# Side-chain swaps in a nanobody designed against a DUF1059 protein

The surface covered by the binder was a largely acidic helical face with an exposed tryptophan, together with the adjoining loop and the start of the next helix. It belonged to a DUF1059 domain-containing protein from Haloferacales, and the binder was a nanobody (VHH).

Target sequence: MDRNIVYIGDCLYECGFSVSVGNEDQAVEQLCEHHWDTHRLAIDPLDVSQFLQRRSYHGGRRSTNVSSKGLLS

Starting nanobody: EVQLVESGGGQVETGGSLRLSCQASGSTSSIWFTAWFRQRPGKEREFVATIYFSNGRTTYGSSVKGRFTISRDNAKSTVYLQMNSLKPEDTAVYYCYAMSRYGESWGQGTQVTVSS

Predicted complex (target, then binder):
């Protein structure tokens, strides 16, 4: 598990599904499985990685920081 | 990476059964789900079944639900498609598919022919 980072991502079809987990590969897996299961869409795991939002936490509290995904939108 | 090889195709009479196998090799621990597709003569490739490795859940295309069963043998890195009550409409090339952390992989396909 990645230390103090939570990976957050939403369904590309905006159907209400989202993930929030402490492991990047797990977040990518869950999003890929959701899109396959719900939308019959095979998405590239690398593309999904690029869309994840990362949040850093200190001692169990949230802190804001910038990730490559989502914060600028 | 992941490589997939199908086997078990052949000719069978209407009402018969076949079991297809899909042997995975390479980075098999990275696979998240495996599926079967088929391409009937003159048709687009269509979804048949999925098995998710995280929880073993399965889903099926409507034309095969109740007749086909997808399953997995974790120890052998093999996924099966048990096809029962076969119909001439099930005649197709059947393809194994996997999604892993490295992206998607396809097998070469195996022919199933159901005679009337």

All structures, and all gains, losses and neutral effects described here, were computed rather than measured. Residues are numbered sequentially along each chain, not by an antibody scheme.

In the starting model, binder Phe33, Phe37, Phe47, Thr50, Tyr52 and Tyr97 surrounded target Trp36. Binder Trp32 and Met99 lay against the neighboring surface, while binder Arg57 and Arg101 formed salt bridges with target Asp37 and Asp25, respectively. Each trial applied swaps to the best design so far, called the reference, and was compared with it.

## The CDR3 rim

In trial 1, our model estimated that S100E with E104Q diminished binding. Binder position 100 only grazed target Pro45 as either serine or glutamate, while Gln104 extended a light contact with target Ala42 to Ile43 and Asp44. Binder Ala35 and Arg101 gained packing on target Trp36 and Asp25, respectively. These contacts did not explain the decline, although Glu100 may have been unwelcome near an acidic surface. The starting design remained the reference.

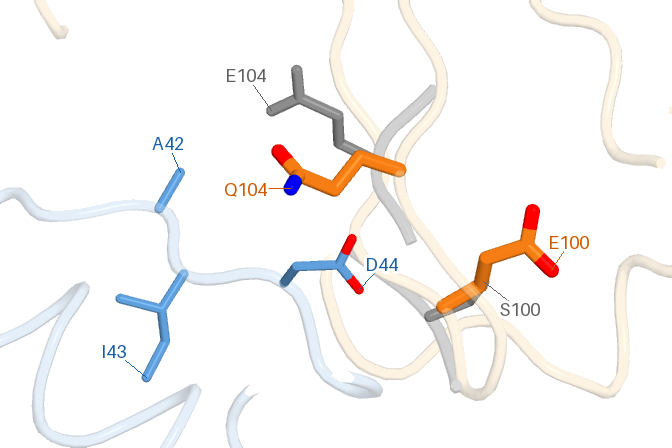
Swaps S100E and E104Q with target Ala42, Ile43 and Asp44, showing old side chains in gray, new ones in orange and target residues in blue. Only one of the repeated predictions is pictured each time, with dashes for its possible hydrogen bonds; the text follows the consensus of the predictions, so the two can differ.

In trial 2, the G103R variant ranked far below the reference for predicted binding and was set aside. Binder Gly103 had brushed target Pro45, and with arginine there the complex could not be modelled with confidence. The loop may have needed glycine's small size or backbone freedom, regardless of any attraction between arginine and the acidic target.

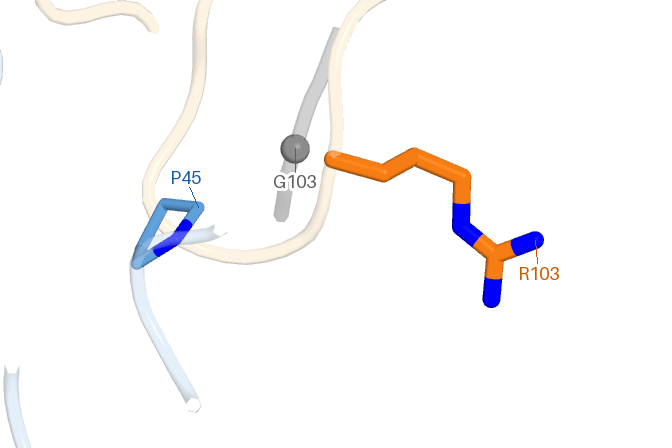
Swap G103R with target Pro45.

## CDR contacts along the acidic helix

In trial 3, according to the structural model, Y52W with S100F greatly decreased binding. Binder Tyr52 in CDR2 had packed against target Glu33, Trp36 and Asp37 and hydrogen-bonded to Asp37, whereas Ser100 was peripheral. The variant had no reliable pose and was dropped. A bulkier indole might have fitted poorly at position 52, but the two swaps were not separated.

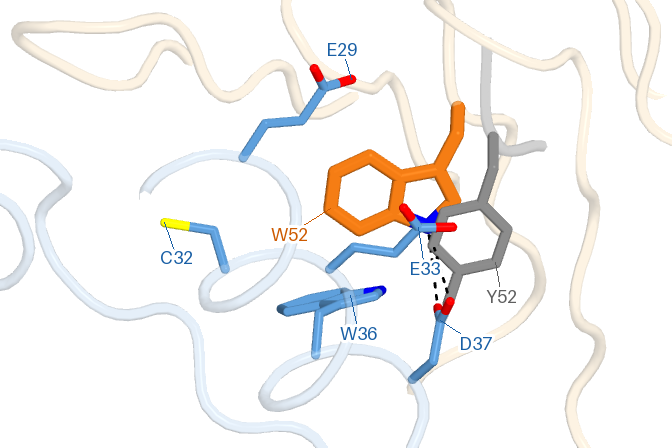
Swap Y52W with target Glu29, Cys32, Glu33, Trp36 and Asp37.

In trial 4, our model estimated that W32F with R57K boosted binding. In CDR1, Phe32 retained the tryptophan's packing on target Val28, Glu29 and Cys32 but did not reach Pro45. In CDR2, Lys57 preserved the salt bridge to target Asp37. Binder Ser54 gained a hydrogen bond to target Glu33, and binder Arg101 gained a salt bridge to target Glu24 and packing on Val28. The pair may have let the loops settle closer to the helix, and both swaps entered the reference.

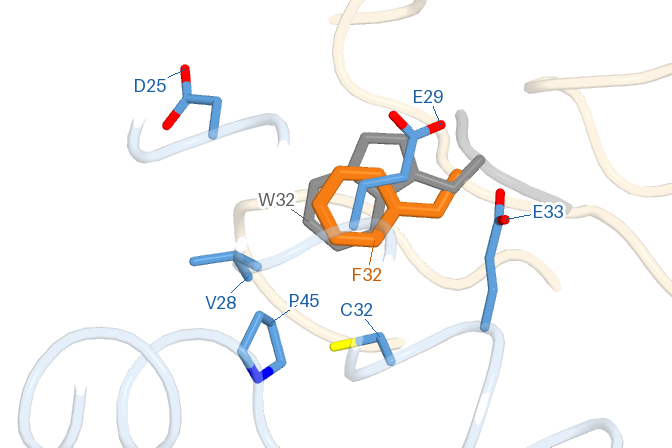
Swap W32F with target Asp25, Val28, Glu29, Cys32, Glu33 and Pro45.

In trial 5, the variant carrying F33L and Y97F ranked much lower than the reference for predicted binding. Binder Phe33 and Tyr97 had both lain against target Trp36. The swaps removed an aromatic ring from the first and a hydroxyl from the second, and no dependable pose emerged. Either change could have disturbed the pocket around the tryptophan, and neither was kept.

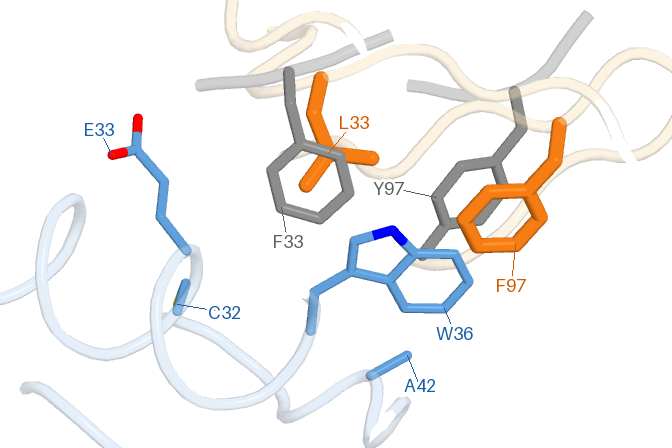
Swaps F33L and Y97F with target Cys32, Glu33, Trp36 and Ala42.

In trial 6, according to the structural model, S54R with S100Y increased binding. Binder Arg54 replaced the serine's hydrogen bond to target Glu33 with a salt bridge and packed along Glu29, Gln30 and Glu33, as suited a long cation on an acidic helix. Tyr100 still only skimmed target Pro45. Binder Phe32 gained packing on target Pro45 and Met99 on target Cys32, while Tyr97 lost its packing on target Trp36. Both swaps were carried forward, with their separate contributions unresolved.

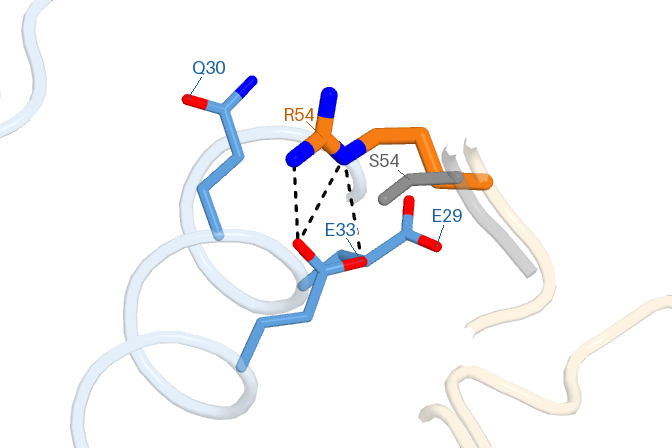
Swap S54R with target Glu29, Gln30 and Glu33.

In trial 7, our model estimated that T50V with R54N sharply diminished binding. Binder Thr50 had both packed on and hydrogen-bonded to target Trp36. Valine, similar in size but lacking the hydroxyl, hardly met it. Asn54 made a hydrogen bond to target Glu33 in place of the arginine's salt bridge and packing. Both losses plausibly contributed, and the reference stood.

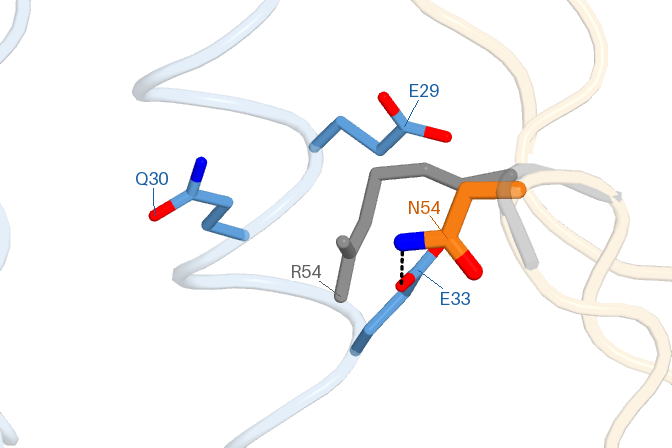
Swap R54N with target Glu29, Gln30 and Glu33.

## Around target Trp36 and the adjoining loop

In trial 8, the variant with Y97L and Y100N ranked far beneath the reference for predicted binding and was discarded. Binder Tyr97 had lightly touched target Ala42, and Leu97 made no persistent contact. Asn100 remained marginal to target Pro45. Binder Phe32 and Met99 lost their packing on target Pro45 and Cys32, respectively, suggesting that these peripheral positions influenced how their neighbors were seated.

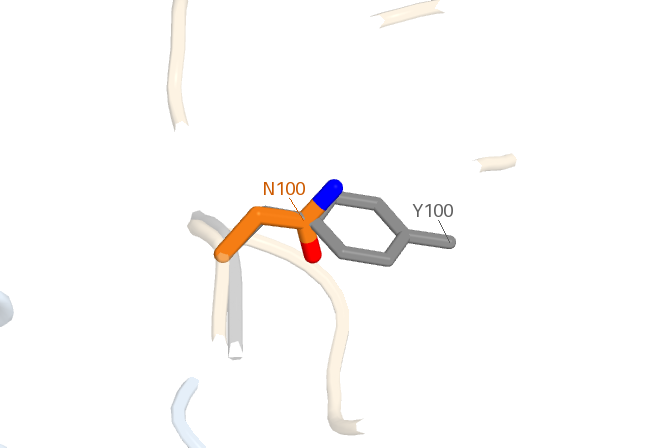
Swap Y100N, with no target residue close enough to be drawn.

In trial 9, according to the structural model, Y97I with E104F left binding essentially unaffected. Binder Ile97 and Ala35 gained packing on target Trp36, while binder Phe32 lost it on target Pro45. Phe104 only grazed target Ala42, as the glutamate had. The gains and the loss may have offset each other, and tyrosine was evidently dispensable at position 97 in this pairing. The reference was unchanged.

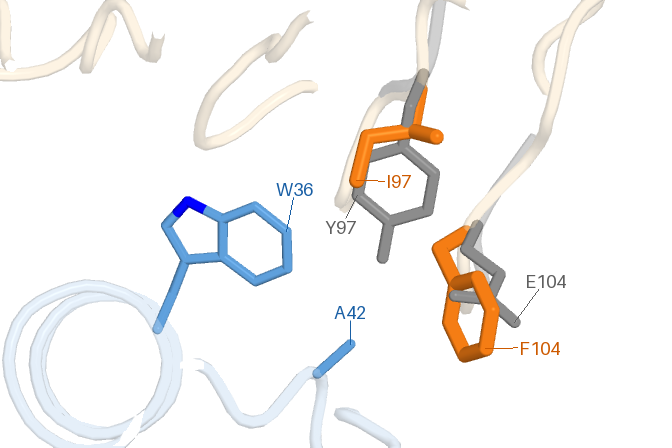
Swaps Y97I and E104F with target Trp36 and Ala42.

In trial 10, our model estimated that F33H with T50S severely diminished binding. Both binder positions had packed on target Trp36. Histidine brought a more polar ring, and serine kept the threonine's hydroxyl without its methyl group. The pose became uncertain, perhaps because the tryptophan's surroundings offered less nonpolar surface. Neither swap was retained.

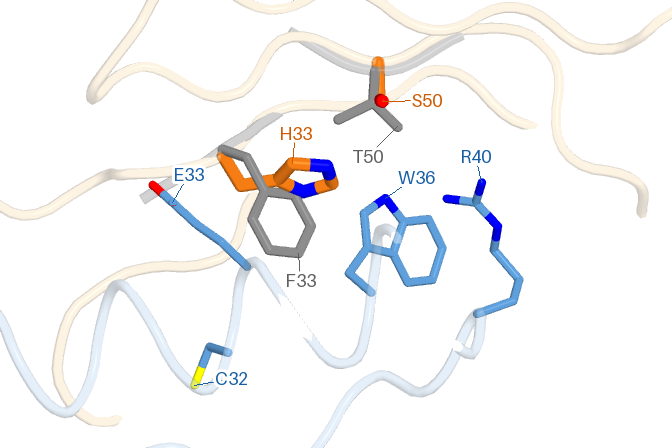
Swaps F33H and T50S, laid onto the earlier design's pose, with target Cys32, Glu33, Trp36 and Arg40.

## Charged positions in CDR2 and CDR3

In trial 11, the R101Y variant ranked far lower than the reference for predicted binding. Binder Arg101 had formed salt bridges with target Glu24 and Asp25, packed on Asp25 and Val28, and hydrogen-bonded to Ser49. Tyr101 lay on target Pro45 and Leu46 instead. The interface also shifted: binder Tyr52, Asn55 and Lys57 gained polar contacts with target Glu33, while binder Phe32, Phe47 and Arg54 each lost some packing. This single swap suggested that the arginine anchored the binder's position, and Arg101 stayed.

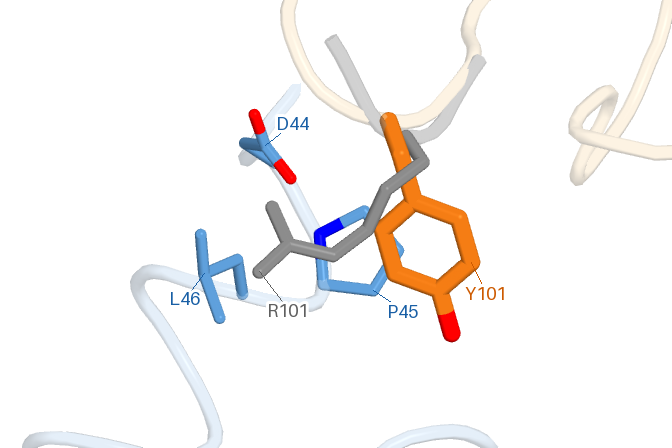
Swap R101Y, with the old binder laid onto the new pose, and target Asp44, Pro45 and Leu46.

In trial 12, according to the structural model, R54E greatly decreased binding. Binder Arg54 had lain along target Glu29 and paired with Glu33, and the glutamate variant could not be placed reliably. Repulsion between carboxylates was the likely cause, and the swap was rejected.

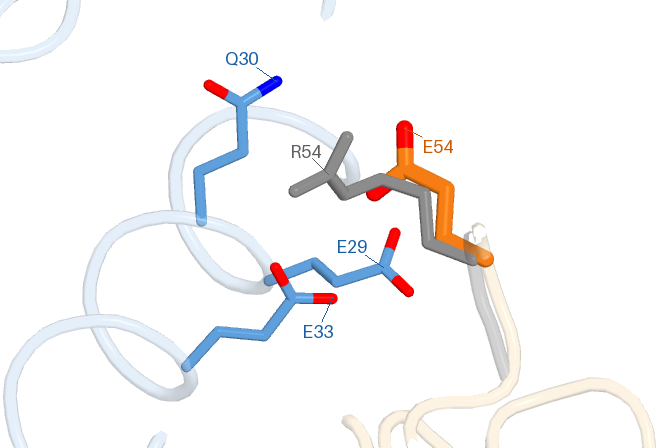
Swap R54E, laid onto the earlier design's pose, with target Glu29, Gln30 and Glu33.

In trial 13, our model estimated that E104Q alone boosted binding. Binder Glu104 had brushed target Ala42, and the glutamine also reached lightly toward Ile43 and Asp44. No firm contact formed, so the gain may have come from removing a negative charge near Asp44. The result also pointed to S100E as the liability in trial 1, although the background differed. Gln104 joined the reference.

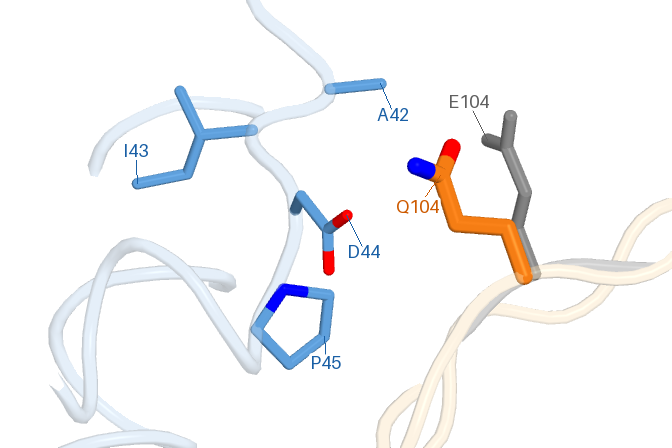
Swap E104Q with target Ala42, Ile43, Asp44 and Pro45.

In trial 14, the variant combining F32H and R54N ranked far below the new reference for predicted binding. Binder Phe32 had covered target Val28, Glu29, Cys32 and Pro45, a mostly nonpolar patch probably less suited to histidine. Asn54 lacked the charge that had paired with target Glu33. No trustworthy pose was obtained to distinguish these effects, and both swaps were dropped.

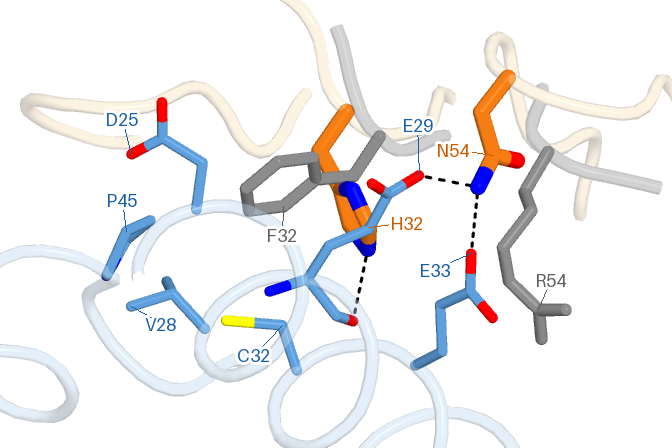
Swaps F32H and R54N with target Asp25, Val28, Glu29, Cys32, Glu33 and Pro45.

In trial 15, according to the structural model, K57N with R101V strongly decreased binding. Binder Asn57 had no lasting target contact where lysine had bridged to target Asp37. Val101 kept only the packing on target Asp25, without the arginine's salt bridges or hydrogen bond. Losing positive charge at both ends of the acidic helix probably explained the drop, and the reference was kept.

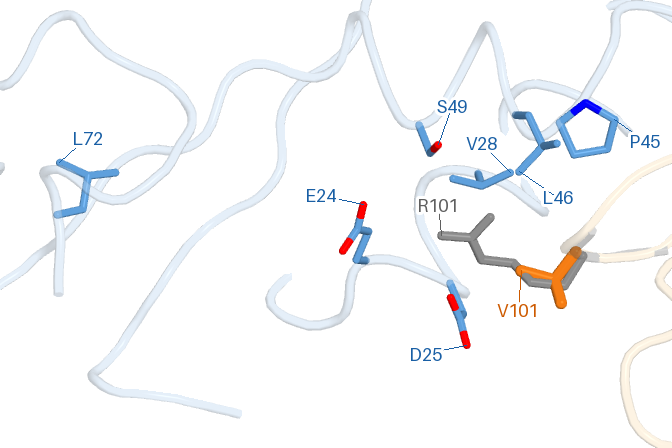
Swap R101V with target Glu24, Asp25, Val28, Pro45, Leu46, Ser49 and Leu72.

In trial 16, our model estimated that R54Q with G103M greatly diminished binding. Binder Gln54 only skimmed target Glu29 and made no bond to Glu33. Met103 gained nothing over glycine's slight contact with target Pro45, and binder Phe32 lost its packing there. The lost salt bridge and added bulk in CDR3 could each have contributed. Neither swap was adopted.

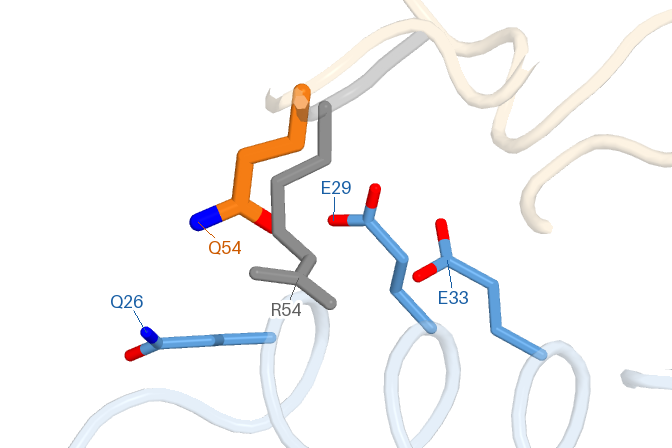
Swap R54Q with target Gln26, Glu29 and Glu33.

## Binder position 52 and the helix face

In trial 17, the F33L and Y52A variant ranked much lower than the reference for predicted binding and was set aside. Binder Leu33 still packed on target Trp36, and Tyr97 regained contact with it. Ala52, however, only grazed target Glu33, losing the tyrosine's broad packing and its hydrogen bonds to the side chain and backbone of Asp37. The contacts implicated position 52, without excluding a cost from Leu33.

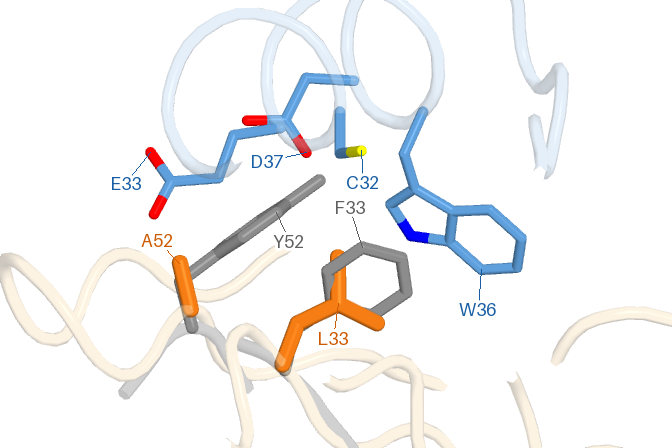
Swaps F33L and Y52A with target Cys32, Glu33, Trp36 and Asp37.

In trial 18, according to the structural model, Y52F with R54S left binding about the same. Binder Phe52 lost the hydrogen bonds but preserved packing on target Glu33, Trp36 and Asp37. Ser54 hydrogen-bonded to target Glu33, and binder Thr59 gained a hydrogen bond to target Arg40. The ring at position 52 thus appeared to matter more than its hydroxyl, and the salt bridge at 54 was replaceable in this pairing. The reference stood.

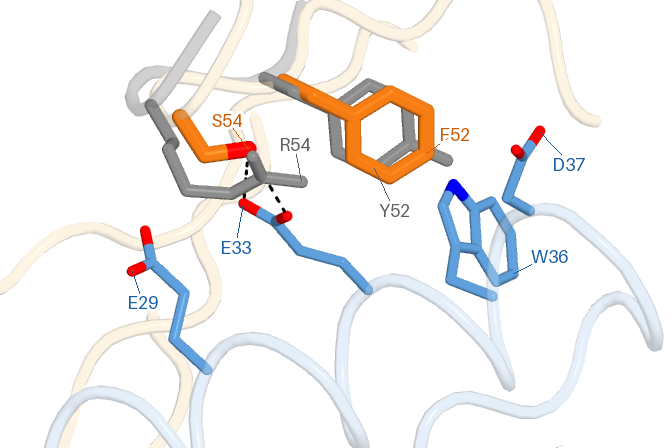
Swaps Y52F and R54S with target Glu29, Glu33, Trp36 and Asp37.

In trial 19, our model estimated that Y52V with Q104E sharply diminished binding. Valine removed the binder ring that had spanned target Glu33, Trp36 and Asp37, while Glu104 restored the negative charge near target Asp44. The variant yielded no convincing pose and was not kept. Earlier trials suggested that both changes were costly.

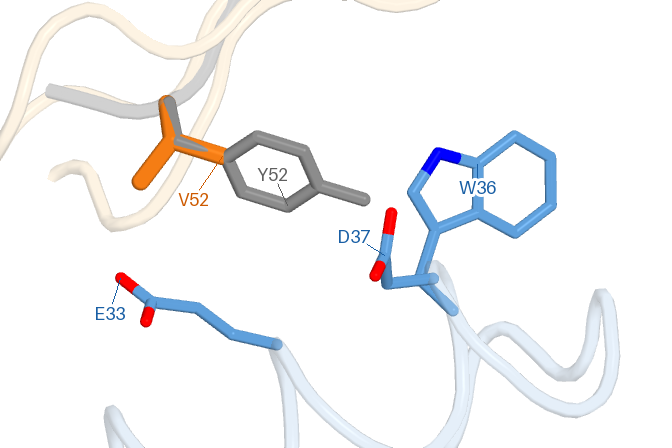
Swap Y52V, laid onto the earlier design's pose, with target Glu33, Trp36 and Asp37.

## The resulting design

The best design was the reference established in trial 13, carrying W32F, S54R, R57K, S100Y and E104Q. It ranked far above the starting nanobody for predicted binding, and its interface was modelled with confidence.

Final nanobody: EVQLVESGGGQVETGGSLRLSCQASGSTSSIFFTAWFRQRPGKEREFVATIYFRNGKTTYGSSVKGRFTISRDNAKSTVYLQMNSLKPEDTAVYYCYAMYRYGQSWGQGTQVTVSS

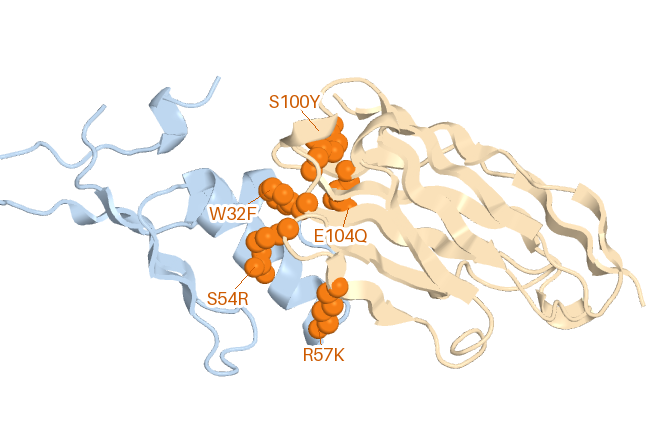
The whole final complex, with the target in pale blue, the binder in pale orange and side chains that differ from the start as orange spheres.

## What the target favored

The predictions favored a largely aromatic enclosure for target Trp36, formed by binder Phe33, Phe37, Phe47 and Tyr52, with Thr50 supplying packing and a hydrogen bond. Position 52 accepted tyrosine or phenylalanine, whereas variants with alanine, valine or tryptophan fared poorly. Binder Phe32 and Met99 covered the nonpolar patch around target Cys32 and Pro45. Positions 37, 47 and 99 were never varied, and positions 32, 33, 50, 52 and 57 were changed only in pairs, so their individual requirements remained less certain.

Along the acidic helix, the predictions favored long, positively charged side chains: binder Arg101 for target Glu24 and Asp25, Lys57 for target Asp37, and Arg54 for target Glu33, although serine could serve at 54 alongside Phe52. At the CDR3 rim they favored Gly103 and a neutral Gln104, with Tyr100 accommodated. The changes to avoid were replacing Arg101, enlarging Gly103, removing the ring at position 52, and placing glutamate at 54, 104 or probably 100.